User: One tryptophan stands out at the binding site on the DUF1579 family protein from Solirubrobacterales: it lies on a strand, in a site that also holds arginines, phenylalanines and acidic loop residues. I want to learn which changes to a nanobody suit that surface. These are the starting sequences.

Target: MNDLITARPTAANDFAFLAGTWDVANRRRFSAGLWDEFPATCTVSMCVDDLVQLDHYDAPDFPGRGHVKAVTVRAYDVTADTWSIVWLCNYADPDFVPMVGRWDGEHGLFHATTADADGTPLDVRFVWTRDGDDRARWEQAFSYDGGATWDVNWTMDFTRRG
Starting nanobody: QVQLVESGGGLVQAGGSLRLSCAASGSLRGVKLMGWYRQAPGKQRELVAAIRVDGTIFYADSVKGRFTISRDNAKNTVYLQMNSLKPGDTAVYYCNLEKSKGTFLLYYWGQGTQVTVSS

A model of the two together, with the target as the first chain:
Amino acid sequence: MNDLITARPTAANDFAFLAGTWDVANRRRFSAGLWDEFPATCTVSMCVDDLVQLDHYDAPDFPGRGHVKAVTVRAYDVTADTWSIVWLCNYADPDFVPMVGRWDGEHGLFHATTADADGTPLDVRFVWTRDGDDRARWEQAFSYDGGATWDVNWTMDFTRRG
Amino acid sequence: QVQLVESGGGLVQAGGSLRLSCAASGSLRGVKLMGWYRQAPGKQRELVAAIRVDGTIFYADSVKGRFTISRDNAKNTVYLQMNSLKPGDTAVYYCNLEKSKGTFLLYYWGQGTQVTVSS
Repeated sequence: MNDLITARPTAANDFAFLAGTWDVANRRRFSAGLWDEFPATCTVSMCVDDLVQLDHYDAPDFPGRGHVKAVTVRAYDVTADTWSIVWLCNYADPDFVPMVGRWDGEHGLFHATTADADGTPLDVRFVWTRDGDDRARWEQAFSYDGGATWDVNWTMDFTRRG
Repeated sequence: QVQLVESGGGLVQAGGSLRLSCAASGSLRGVKLMGWYRQAPGKQRELVAAIRVDGTIFYADSVKGRFTISRDNAKNTVYLQMNSLKPGDTAVYYCNLEKSKGTFLLYYWGQGTQVTVSS
């Protein structure tokens, strides 16, 4: 019986617009409110029946580190109706603690709760903003006070190439 | 796991000098920078100086020209040479290390070393 196949929620398509190649303008906090600005590219594809998105990040002149390469994996959980996001890079050991969240319209909100080295709770937030098909923004913020205040420490402005 | 061990604090007269040391050990892949913060009684902890893994250096305006941060990469140790010390430099000085975890930064802190500058 064909009607036993459950259709996926439309949220499974929420990152599909990001497929393609992007010029990425980074702003990343150095110390004491100082910001580095540097270019990167992202090459983004859908795989695993569009349940997974791979994003190949390439920053040839990453301040303080030289040529940085990373892969972001974005995976849709059909049962939870959420996306999980993991960043794996060439300058640090792998970390598989995912950012978990969903889109609401043109904005995606993703969180992780972890701990600092001394056990102090740390909340991390990503905010994605979609501006049509050819522009997007990502930002990361930390909270040490249970989400009462957020300190933005990295932003990426995406412009579609071509 | 990262451990930070500070040394070199103490009591000094105004105009004098001290040299702080901070040795890092443990899992150091992904270290972004090391630096020094200080906290005087009743005040917030403030950044004093930082050195990035590529040698790029930052100083707070209040210490420029008087303090020098340096790093011995072979020993994973940073130093803070503090010259022309003023009573306003009196504080507990904390070694700090920022290490990447995914896109996140984790902050490791030493136990602190007291610097007291008498007039």

What does the nanobody do there?

Reply: Numbers run sequentially along each chain. The target's Trp87 meets the binder's Thr103, in CDR3, which also hydrogen-bonds the target's Gln140. In CDR1, binder Arg29 forms a salt bridge with target Asp93; in CDR2, binder Arg52 forms one with target Asp36. The structures and outcomes discussed here are computed, not measured: likely, but unverified. Each candidate is compared with the best design so far, the template.

User: Take two CDR3 changes together, Ser100 to Tyr and Phe104 to Ile. What is the expected binding outcome relative to the template?

Reply: With Ser100 to Tyr and Phe104 to Ile, binding is likely improved, so this candidate becomes the template. Ser100 hydrogen-bonds target Arg65 and touches target Tyr91. Tyr100 keeps Tyr91 but hydrogen-bonds target Arg28 instead, lying against it too. Phe104 touches target Met99, Thr114, Val124 and Phe142; the smaller Ile104 keeps only the last two. The larger aromatic surface at 100 may help, but the changes came together, so neither earns the credit alone.

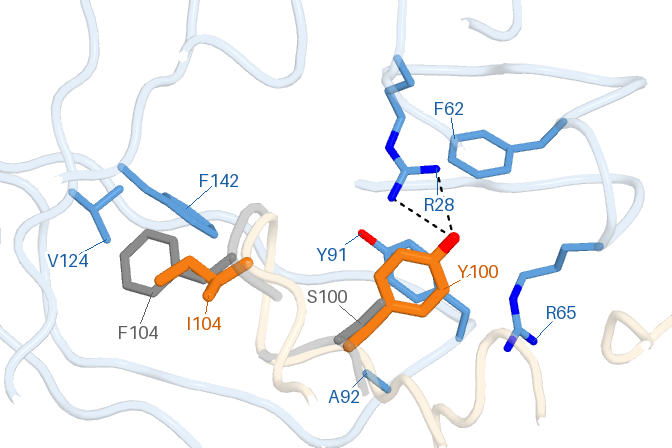
Ser100 to Tyr and Phe104 to Ile, old side chains gray and new ones orange, with the target's Arg28, Phe62, Arg65, Tyr91, Ala92, Val124 and Phe142 in blue. The close-ups each come from a single predicted structure, whose polar contacts are dashed; a bond that most other predictions lack is treated as absent in the text.

User: Next, Tyr107 to His, late in CDR3. How does it stack up against the template on predicted binding?

Reply: Tyr107 to His is predicted to be roughly level, so the template stays. Residue 107 hydrogen-bonds target Asp116 through its own backbone, and that bond survives the swap. This probably explains why the side chain matters little here, although a few contacts shift in CDR1 and CDR2.

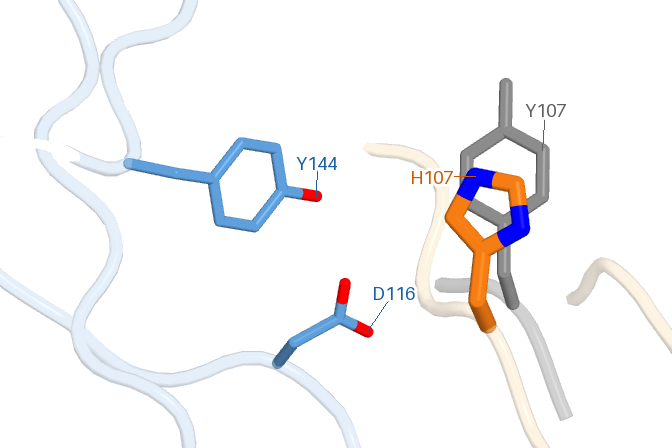
Tyr107 to His, near the target's Asp116 and Tyr144.

User: Now three at once: Val53 to Thr in CDR2, with Tyr100 to Arg and Tyr107 to Gly in CDR3. Is this candidate predicted to bind the target less well than the template?

Reply: Yes, Val53 to Thr, Tyr100 to Arg and Tyr107 to Gly together are predicted to bind much less well, and the template stays. Val53 lies against target Arg65, Tyr100 engages target Arg28 and Tyr91, and Tyr107 holds target Asp116 through its backbone. The model cannot place the replacements reliably, so contacts don't explain the drop. One possibility is that Arg100 brings positive charge towards the positive Arg28.

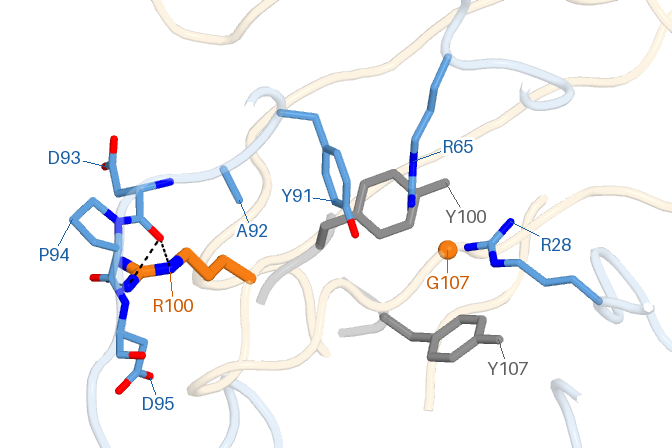
Tyr100 to Arg and Tyr107 to Gly, with the target's Arg28, Arg65, Tyr91, Ala92, Asp93, Pro94 and Asp95.

User: Another three: Val31 to Gln in CDR1, Phe58 to Gly in CDR2 and Thr103 to Trp in CDR3. Is the binder predicted to do better or worse?

Reply: Worse, by prediction, with Val31 to Gln, Phe58 to Gly and Thr103 to Trp, so the template is kept. Gln31 preserves the backbone hydrogen bond to target Arg65. Phe58 rests on target Phe30 and Leu34, whereas Gly58 has only a trace of contact with Phe30. Trp103 keeps Trp87 and a backbone hydrogen bond to Gln140, and reaches target Ile85, Val86, Met99 and Phe126, but gives up target Trp154 and Thr103's second bond to Gln140. Lost nonpolar surface at 58 may contribute; the set doesn't isolate it.

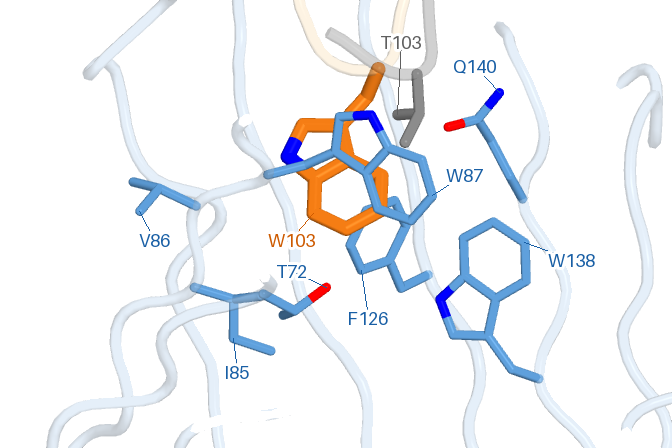
Thr103 to Trp, with the target's Thr72, Ile85, Val86, Trp87, Phe126, Trp138 and Gln140.

User: Take Arg29 to Glu, in CDR1. What is the expected binding outcome relative to the template?

Reply: Arg29 to Glu is likely to impair binding severely, and the template stands. Arg29 forms its salt bridge with target Asp93, hydrogen-bonds the backbone of target Asn90 and touches target Ala92. The model finds no dependable position for Glu29, but a negative side chain facing the negative Asp93 would plausibly be repelled.

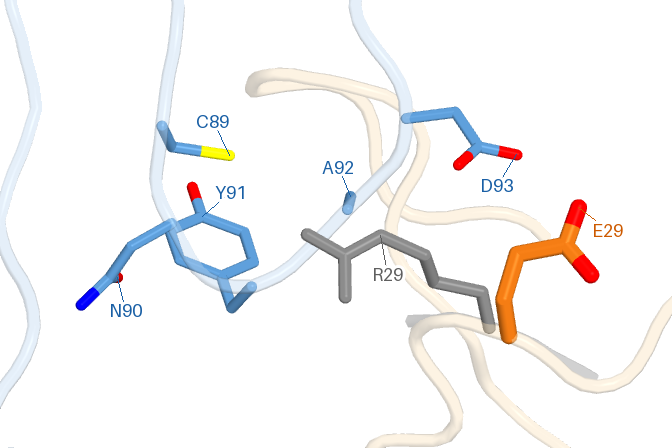
Arg29 to Glu, laid onto the earlier design's pose, with the target's Cys89, Asn90, Tyr91, Ala92 and Asp93.

User: Back to CDR3, with Tyr100 to Phe alone. How does that stack up on predicted binding?

Reply: Tyr100 to Phe is predicted to come out ahead, and it becomes the template. Phe100 loses the hydrogen bond to target Arg28 but still lies against Arg28 and Tyr91, and adds target Phe62. A fully nonpolar ring probably suits those aromatic neighbors better than one with a hydroxyl.

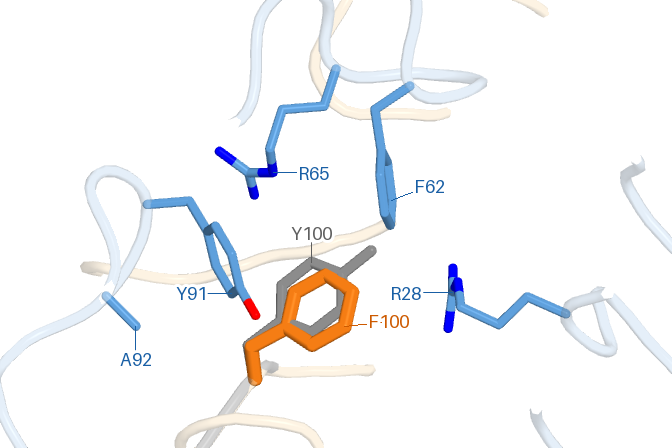
Tyr100 to Phe, with the target's Arg28, Phe62, Arg65, Tyr91 and Ala92.

User: In CDR2, Phe58 to Asn. Is it expected to bind the target less well than the template?

Reply: Yes, Phe58 to Asn is predicted to bind less well, so the template is unchanged. Phe58 covers target Phe30 and Leu34; Asn58 keeps Phe30 and loses Leu34. A small polar side chain is likely a poor partner for two nonpolar ones.

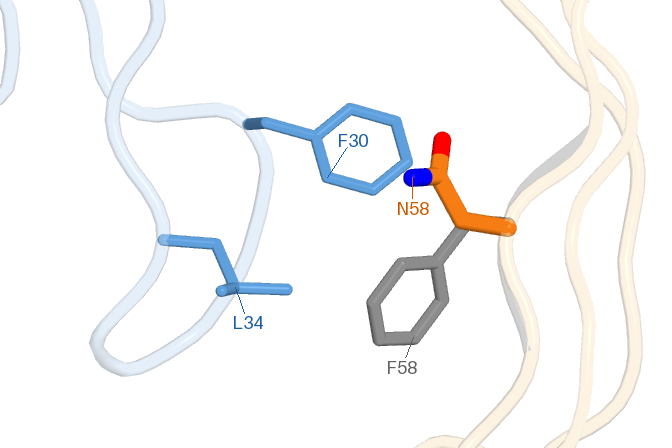
Phe58 to Asn, with the target's Phe30 and Leu34.

User: Arg29 to Gln and Phe100 to Tyr, together. Better or worse, by prediction?

Reply: Worse, the model suggests, for Arg29 to Gln with Phe100 to Tyr, and the template remains. Gln29 still touches target Asp93 but loses the salt bridge, target Ala92 and the bond to Asn90's backbone. Tyr100 regains its hydrogen bond to target Arg28 and loses Phe62. Residue 107 also drops its backbone bond to target Asp116. Restoring Tyr100 reverses a change predicted to help alone, so it may account for part of the loss; Gln29's share is unknown.

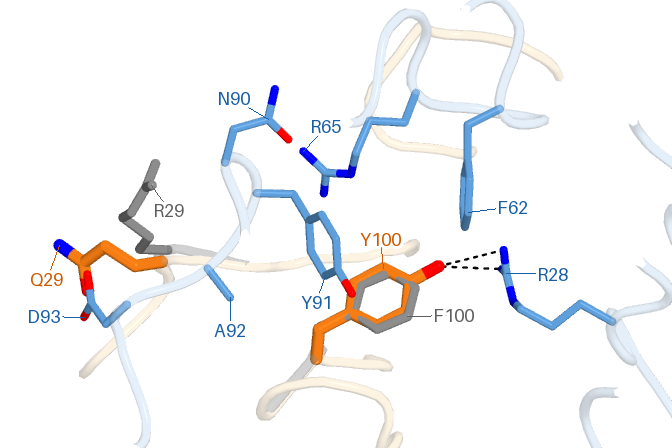
Phe100 to Tyr and Arg29 to Gln, with the target's Arg28, Phe62, Arg65, Asn90, Tyr91, Ala92 and Asp93.

User: Two more in CDR3: Thr103 to Ser and Leu106 to Ile. What binding outcome is expected?

Reply: Thr103 to Ser with Leu106 to Ile is likely to impair binding severely, leaving the template in place. Ser103 keeps target Trp87 and both hydrogen bonds to Gln140, but not Trp154. Leu106 lies against target Asp116, while Ile106 only grazes Asp116 and its neighbors. Losing Thr103's methyl group may weaken the fit against the tryptophans, yet these modest contact changes don't fully explain so large a drop, nor do they separate the two changes.

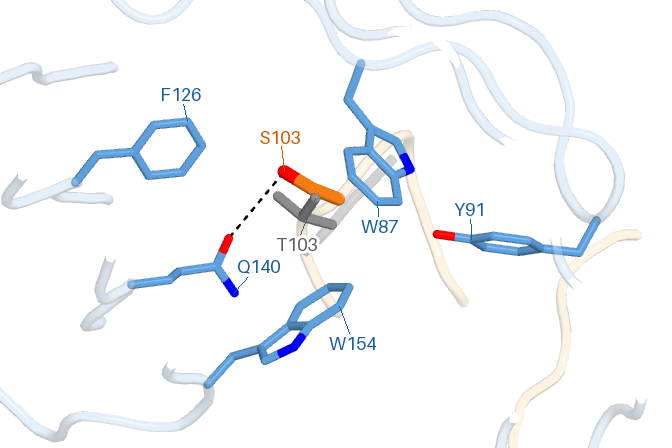
Thr103 to Ser, with the target's Trp87, Tyr91, Phe126, Gln140 and Trp154.

User: Beside it, Gly102 to Met. How does this candidate stack up?

Reply: Gly102 to Met is predicted to fall far behind, so the template holds. Gly102 has no side chain and hydrogen-bonds target Tyr91 through its backbone. Met102 gets no trustworthy placement, so the contacts give no direct reason; a long side chain may simply lack room there.

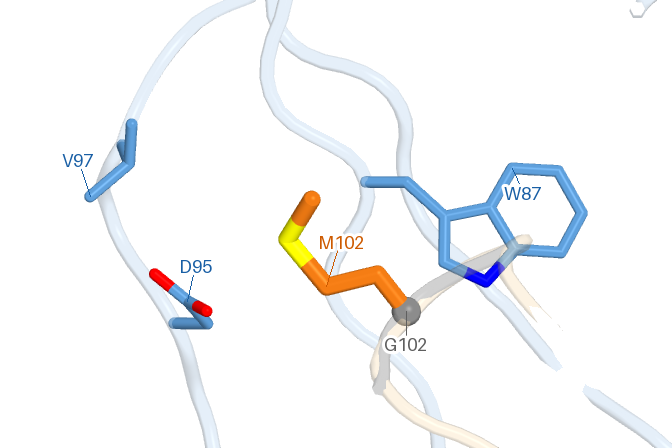
Gly102 to Met, with the target's Trp87, Asp95 and Val97.

User: Arg29 again, this time to Asn and alone. Is it predicted to bind less well than the template?

Reply: No, Arg29 to Asn is predicted to bind about as well, and the template stays. Asn29 gives up the salt bridge, target Ala92 and the bond to Asn90's backbone, but still touches target Asp93 and hydrogen-bonds it. A neutral polar group can apparently satisfy this acid in the model, so full positive charge doesn't look essential.

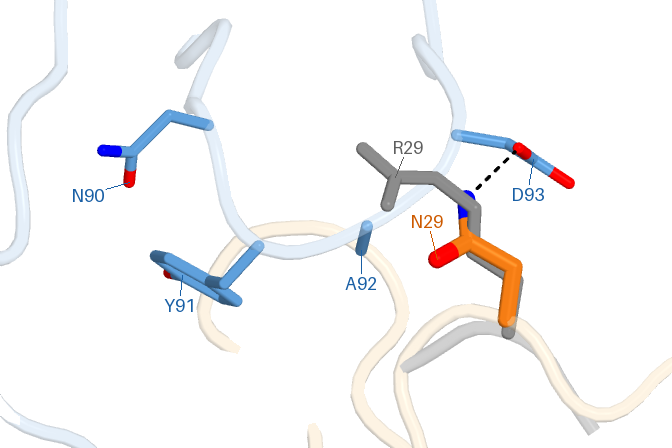
Arg29 to Asn, with the target's Asn90, Tyr91, Ala92 and Asp93.

User: Three together: Lys32 to Asp in CDR1, Asp54 to Asn in CDR2 and Tyr107 to Ala in CDR3. Better or worse, by prediction?

Reply: Better, and by a wide margin in the predictions: Lys32 to Asp, Asp54 to Asn and Tyr107 to Ala all carry forward into the new template. Lys32 sits near target Arg28, like charge beside like; Asp32 forms a salt bridge with it. Asn54 keeps Asp54's backbone bond with target Gly64 and its contact with Arg65. Ala107 loses the backbone bond to target Asp116 and has only slight contact with Ala117. Elsewhere, binder Tyr37 gains a hydrogen bond to target Ser31, while Phe58 leaves Phe30. The reversed charge at 32 is a plausible contributor, but no variant isolates it.

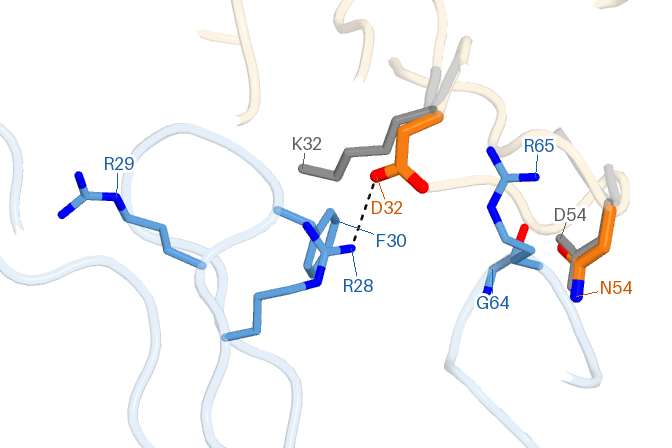
Lys32 to Asp and Asp54 to Asn, with the target's Arg28, Arg29, Phe30, Gly64 and Arg65.

User: From there, Asn54 to Arg and Ile104 to Asn. What outcome is expected relative to the template?

Reply: Asn54 to Arg with Ile104 to Asn is likely to impair binding severely, and the template stays. Arg54 keeps its contacts with target Gly64 and Arg65 and adds Gly66, though neighboring Val53 loses both Gly64 and Arg65. Asn104 holds target Phe142 but drops Val124. Polar Asn probably suits that nonpolar pair poorly, though the blame can't be divided between the changes.

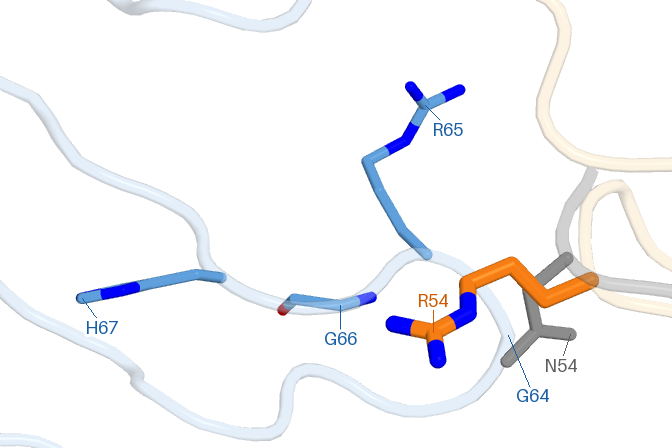
Asn54 to Arg, with the target's Gly64, Arg65, Gly66 and His67.

User: Phe100 to Leu, alone. How does it stack up?

Reply: Phe100 to Leu is predicted to be roughly level, so the template is kept. Leu100 still lies against target Tyr91 but no longer reaches Phe62. Both side chains are nonpolar, which may be why an aromatic ring isn't strictly needed.

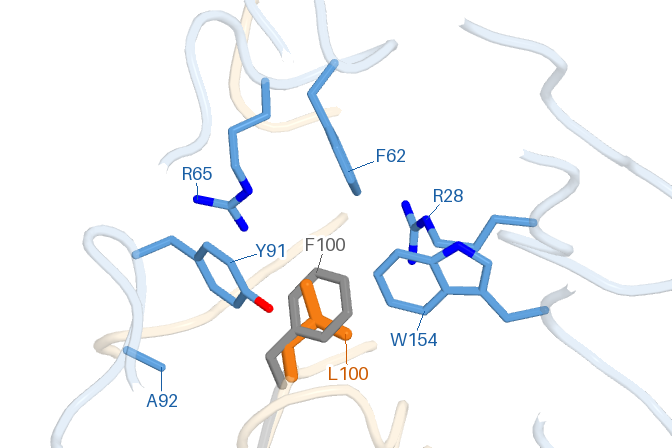
Phe100 to Leu, with the target's Arg28, Phe62, Arg65, Tyr91, Ala92 and Trp154.

User: Phe100 to Asp, paired with Ala107 to Trp. Is that pair expected to bind less well than the template?

Reply: Yes, Phe100 to Asp with Ala107 to Trp is predicted to bind less well, and the template stands. Asp100 gains salt bridges with target Arg28 and Arg65 and keeps Tyr91, but loses Phe62. Trp107 newly covers target Phe30 and Ser31, where Ala107 barely met Ala117. In CDR1, Val31 loses its backbone bond to Arg65 while Gly30 gains one. The new charge pairs may not repay the nonpolar surface lost at 100, but the pair leaves that open.

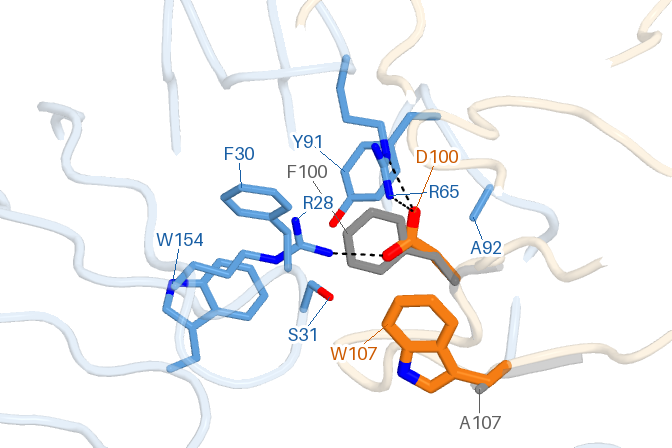
Phe100 to Asp and Ala107 to Trp, with the target's Arg28, Phe30, Ser31, Arg65, Tyr91, Ala92 and Trp154.

User: Val53 to Gln in CDR2, with Lys101 to His and Ile104 to Tyr in CDR3. Better or worse, by prediction?

Reply: Worse, the predictions suggest, for Val53 to Gln, Lys101 to His and Ile104 to Tyr, so the template doesn't move. Val53 lies against target Arg65 and bonds Gly64 backbone to backbone; Gln53 keeps only a faint touch on Gly64. Lys101 has a salt bridge with target Asp95, and His101 has no steady contact. Tyr104 keeps Val124 and Phe142 and adds Met99 and Thr114, so extra contact at 104 doesn't rescue the set. The lost charge pair at 101 may matter, but isn't isolated.

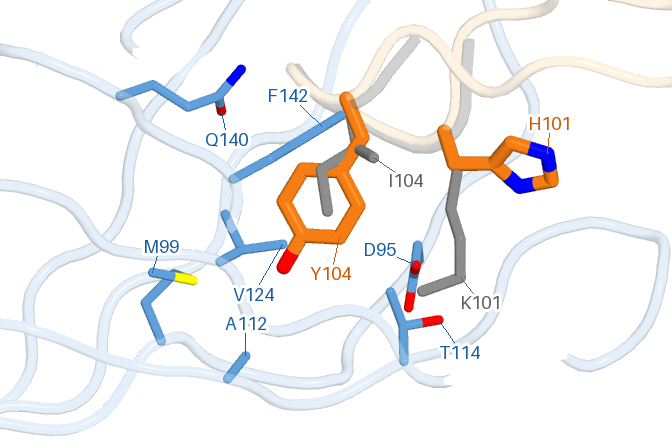
Ile104 to Tyr and Lys101 to His, with the target's Asp95, Met99, Ala112, Thr114, Val124, Gln140 and Phe142.

User: Ile104 to Leu, alone. What is the expected outcome?

Reply: Ile104 to Leu is likely comparable to the template, which stays. Leu104 touches the same target residues, Val124 and Phe142. The two side chains are similar in size and equally nonpolar, which fits the result.

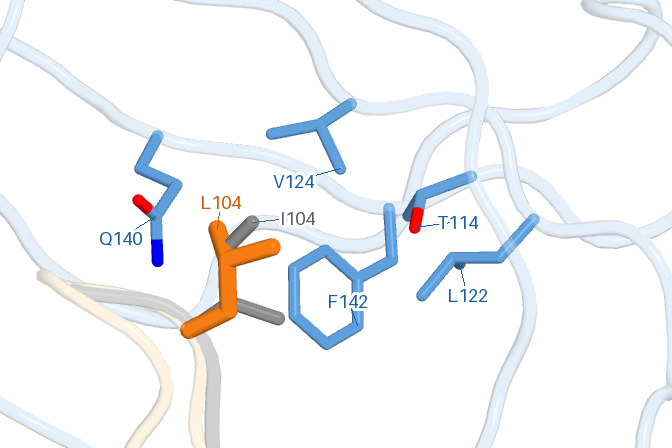
Ile104 to Leu, with the target's Thr114, Leu122, Val124, Gln140 and Phe142.

User: Now Arg29 to His, Arg52 to Ile and Leu105 to Phe. How does this candidate stack up?

Reply: Arg29 to His, Arg52 to Ile and Leu105 to Phe together are predicted to fall far behind, and the template remains. His29 still touches target Ala92 and Asp93 and hydrogen-bonds the latter. Arg52 has a salt bridge with target Asp36 and contacts Phe30, Pro63 and Gly64; Ile52 keeps only Phe30. Phe105 moves from target Phe30 to Asn153. Uncharged Ile52 cannot pair with Asp36, a likely part of the loss, though the three aren't separated.

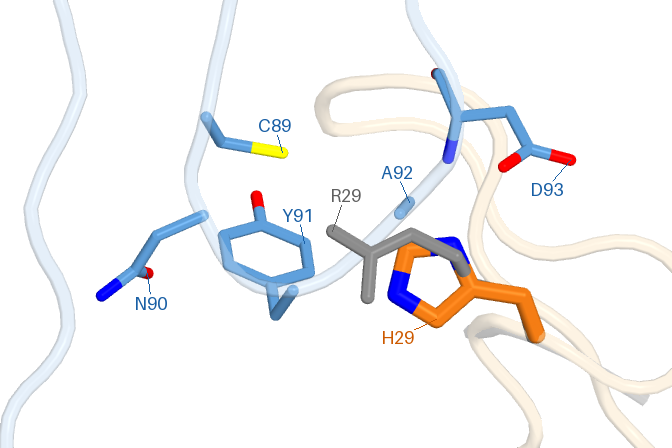
Arg29 to His, with the target's Cys89, Asn90, Tyr91, Ala92 and Asp93.

User: Which design stands as the best?

Reply: The one that introduced Asp32, Asn54 and Ala107, on top of the earlier Phe100 and Ile104. It is predicted to bind far better than the starting nanobody, from which it differs at those five positions.

Best design: QVQLVESGGGLVQAGGSLRLSCAASGSLRGVDLMGWYRQAPGKQRELVAAIRVNGTIFYADSVKGRFTISRDNAKNTVYLQMNSLKPGDTAVYYCNLEKFKGTILLAYWGQGTQVTVSS

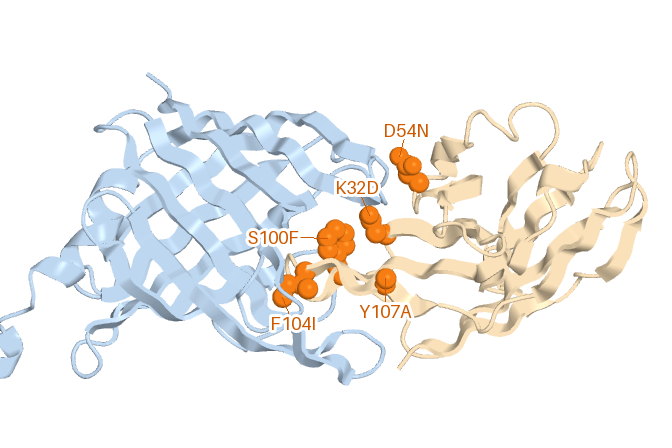
The whole final complex, target pale blue and binder pale orange, with the side chains that differ from the start as orange spheres.

User: So what does this target want from a binder?

Reply: The predictions favor nonpolar side chains in the middle of CDR3. At 100, Phe beats Tyr and Leu matches Phe, against target Tyr91; Arg and Asp appear only in losing sets. At 104, Ile and Leu are interchangeable against target Val124 and Phe142, while Asn and Tyr appear only in losing sets. Gly102 is best left without a side chain. Thr103, between target Trp87, Trp154 and Gln140, is worth keeping, though Ser and Trp were tried only alongside other changes.

In CDR2, Phe58 should stay large and nonpolar: Asn alone is predicted to cost binding. Arg52, facing target Asp36, looks worth keeping, with less certainty. In CDR1, position 29 needs a partner for target Asp93: Arg or Asn serves, and Glu should be avoided. An acid at 32, opposite target Arg28, looks promising, but its benefit came bundled with Asn54 and Ala107. Position 107 seems undemanding, since His equals Tyr and Ala sits in the best design, though Gly and Trp there came only in losing sets.

The broad lesson the predictions favor is to match charge with opposite charge at the target's Asp93, Asp36 and Arg28, keep nonpolar surface against its aromatic and aliphatic residues, and not expect new contacts or salt bridges alone to make up for losing either.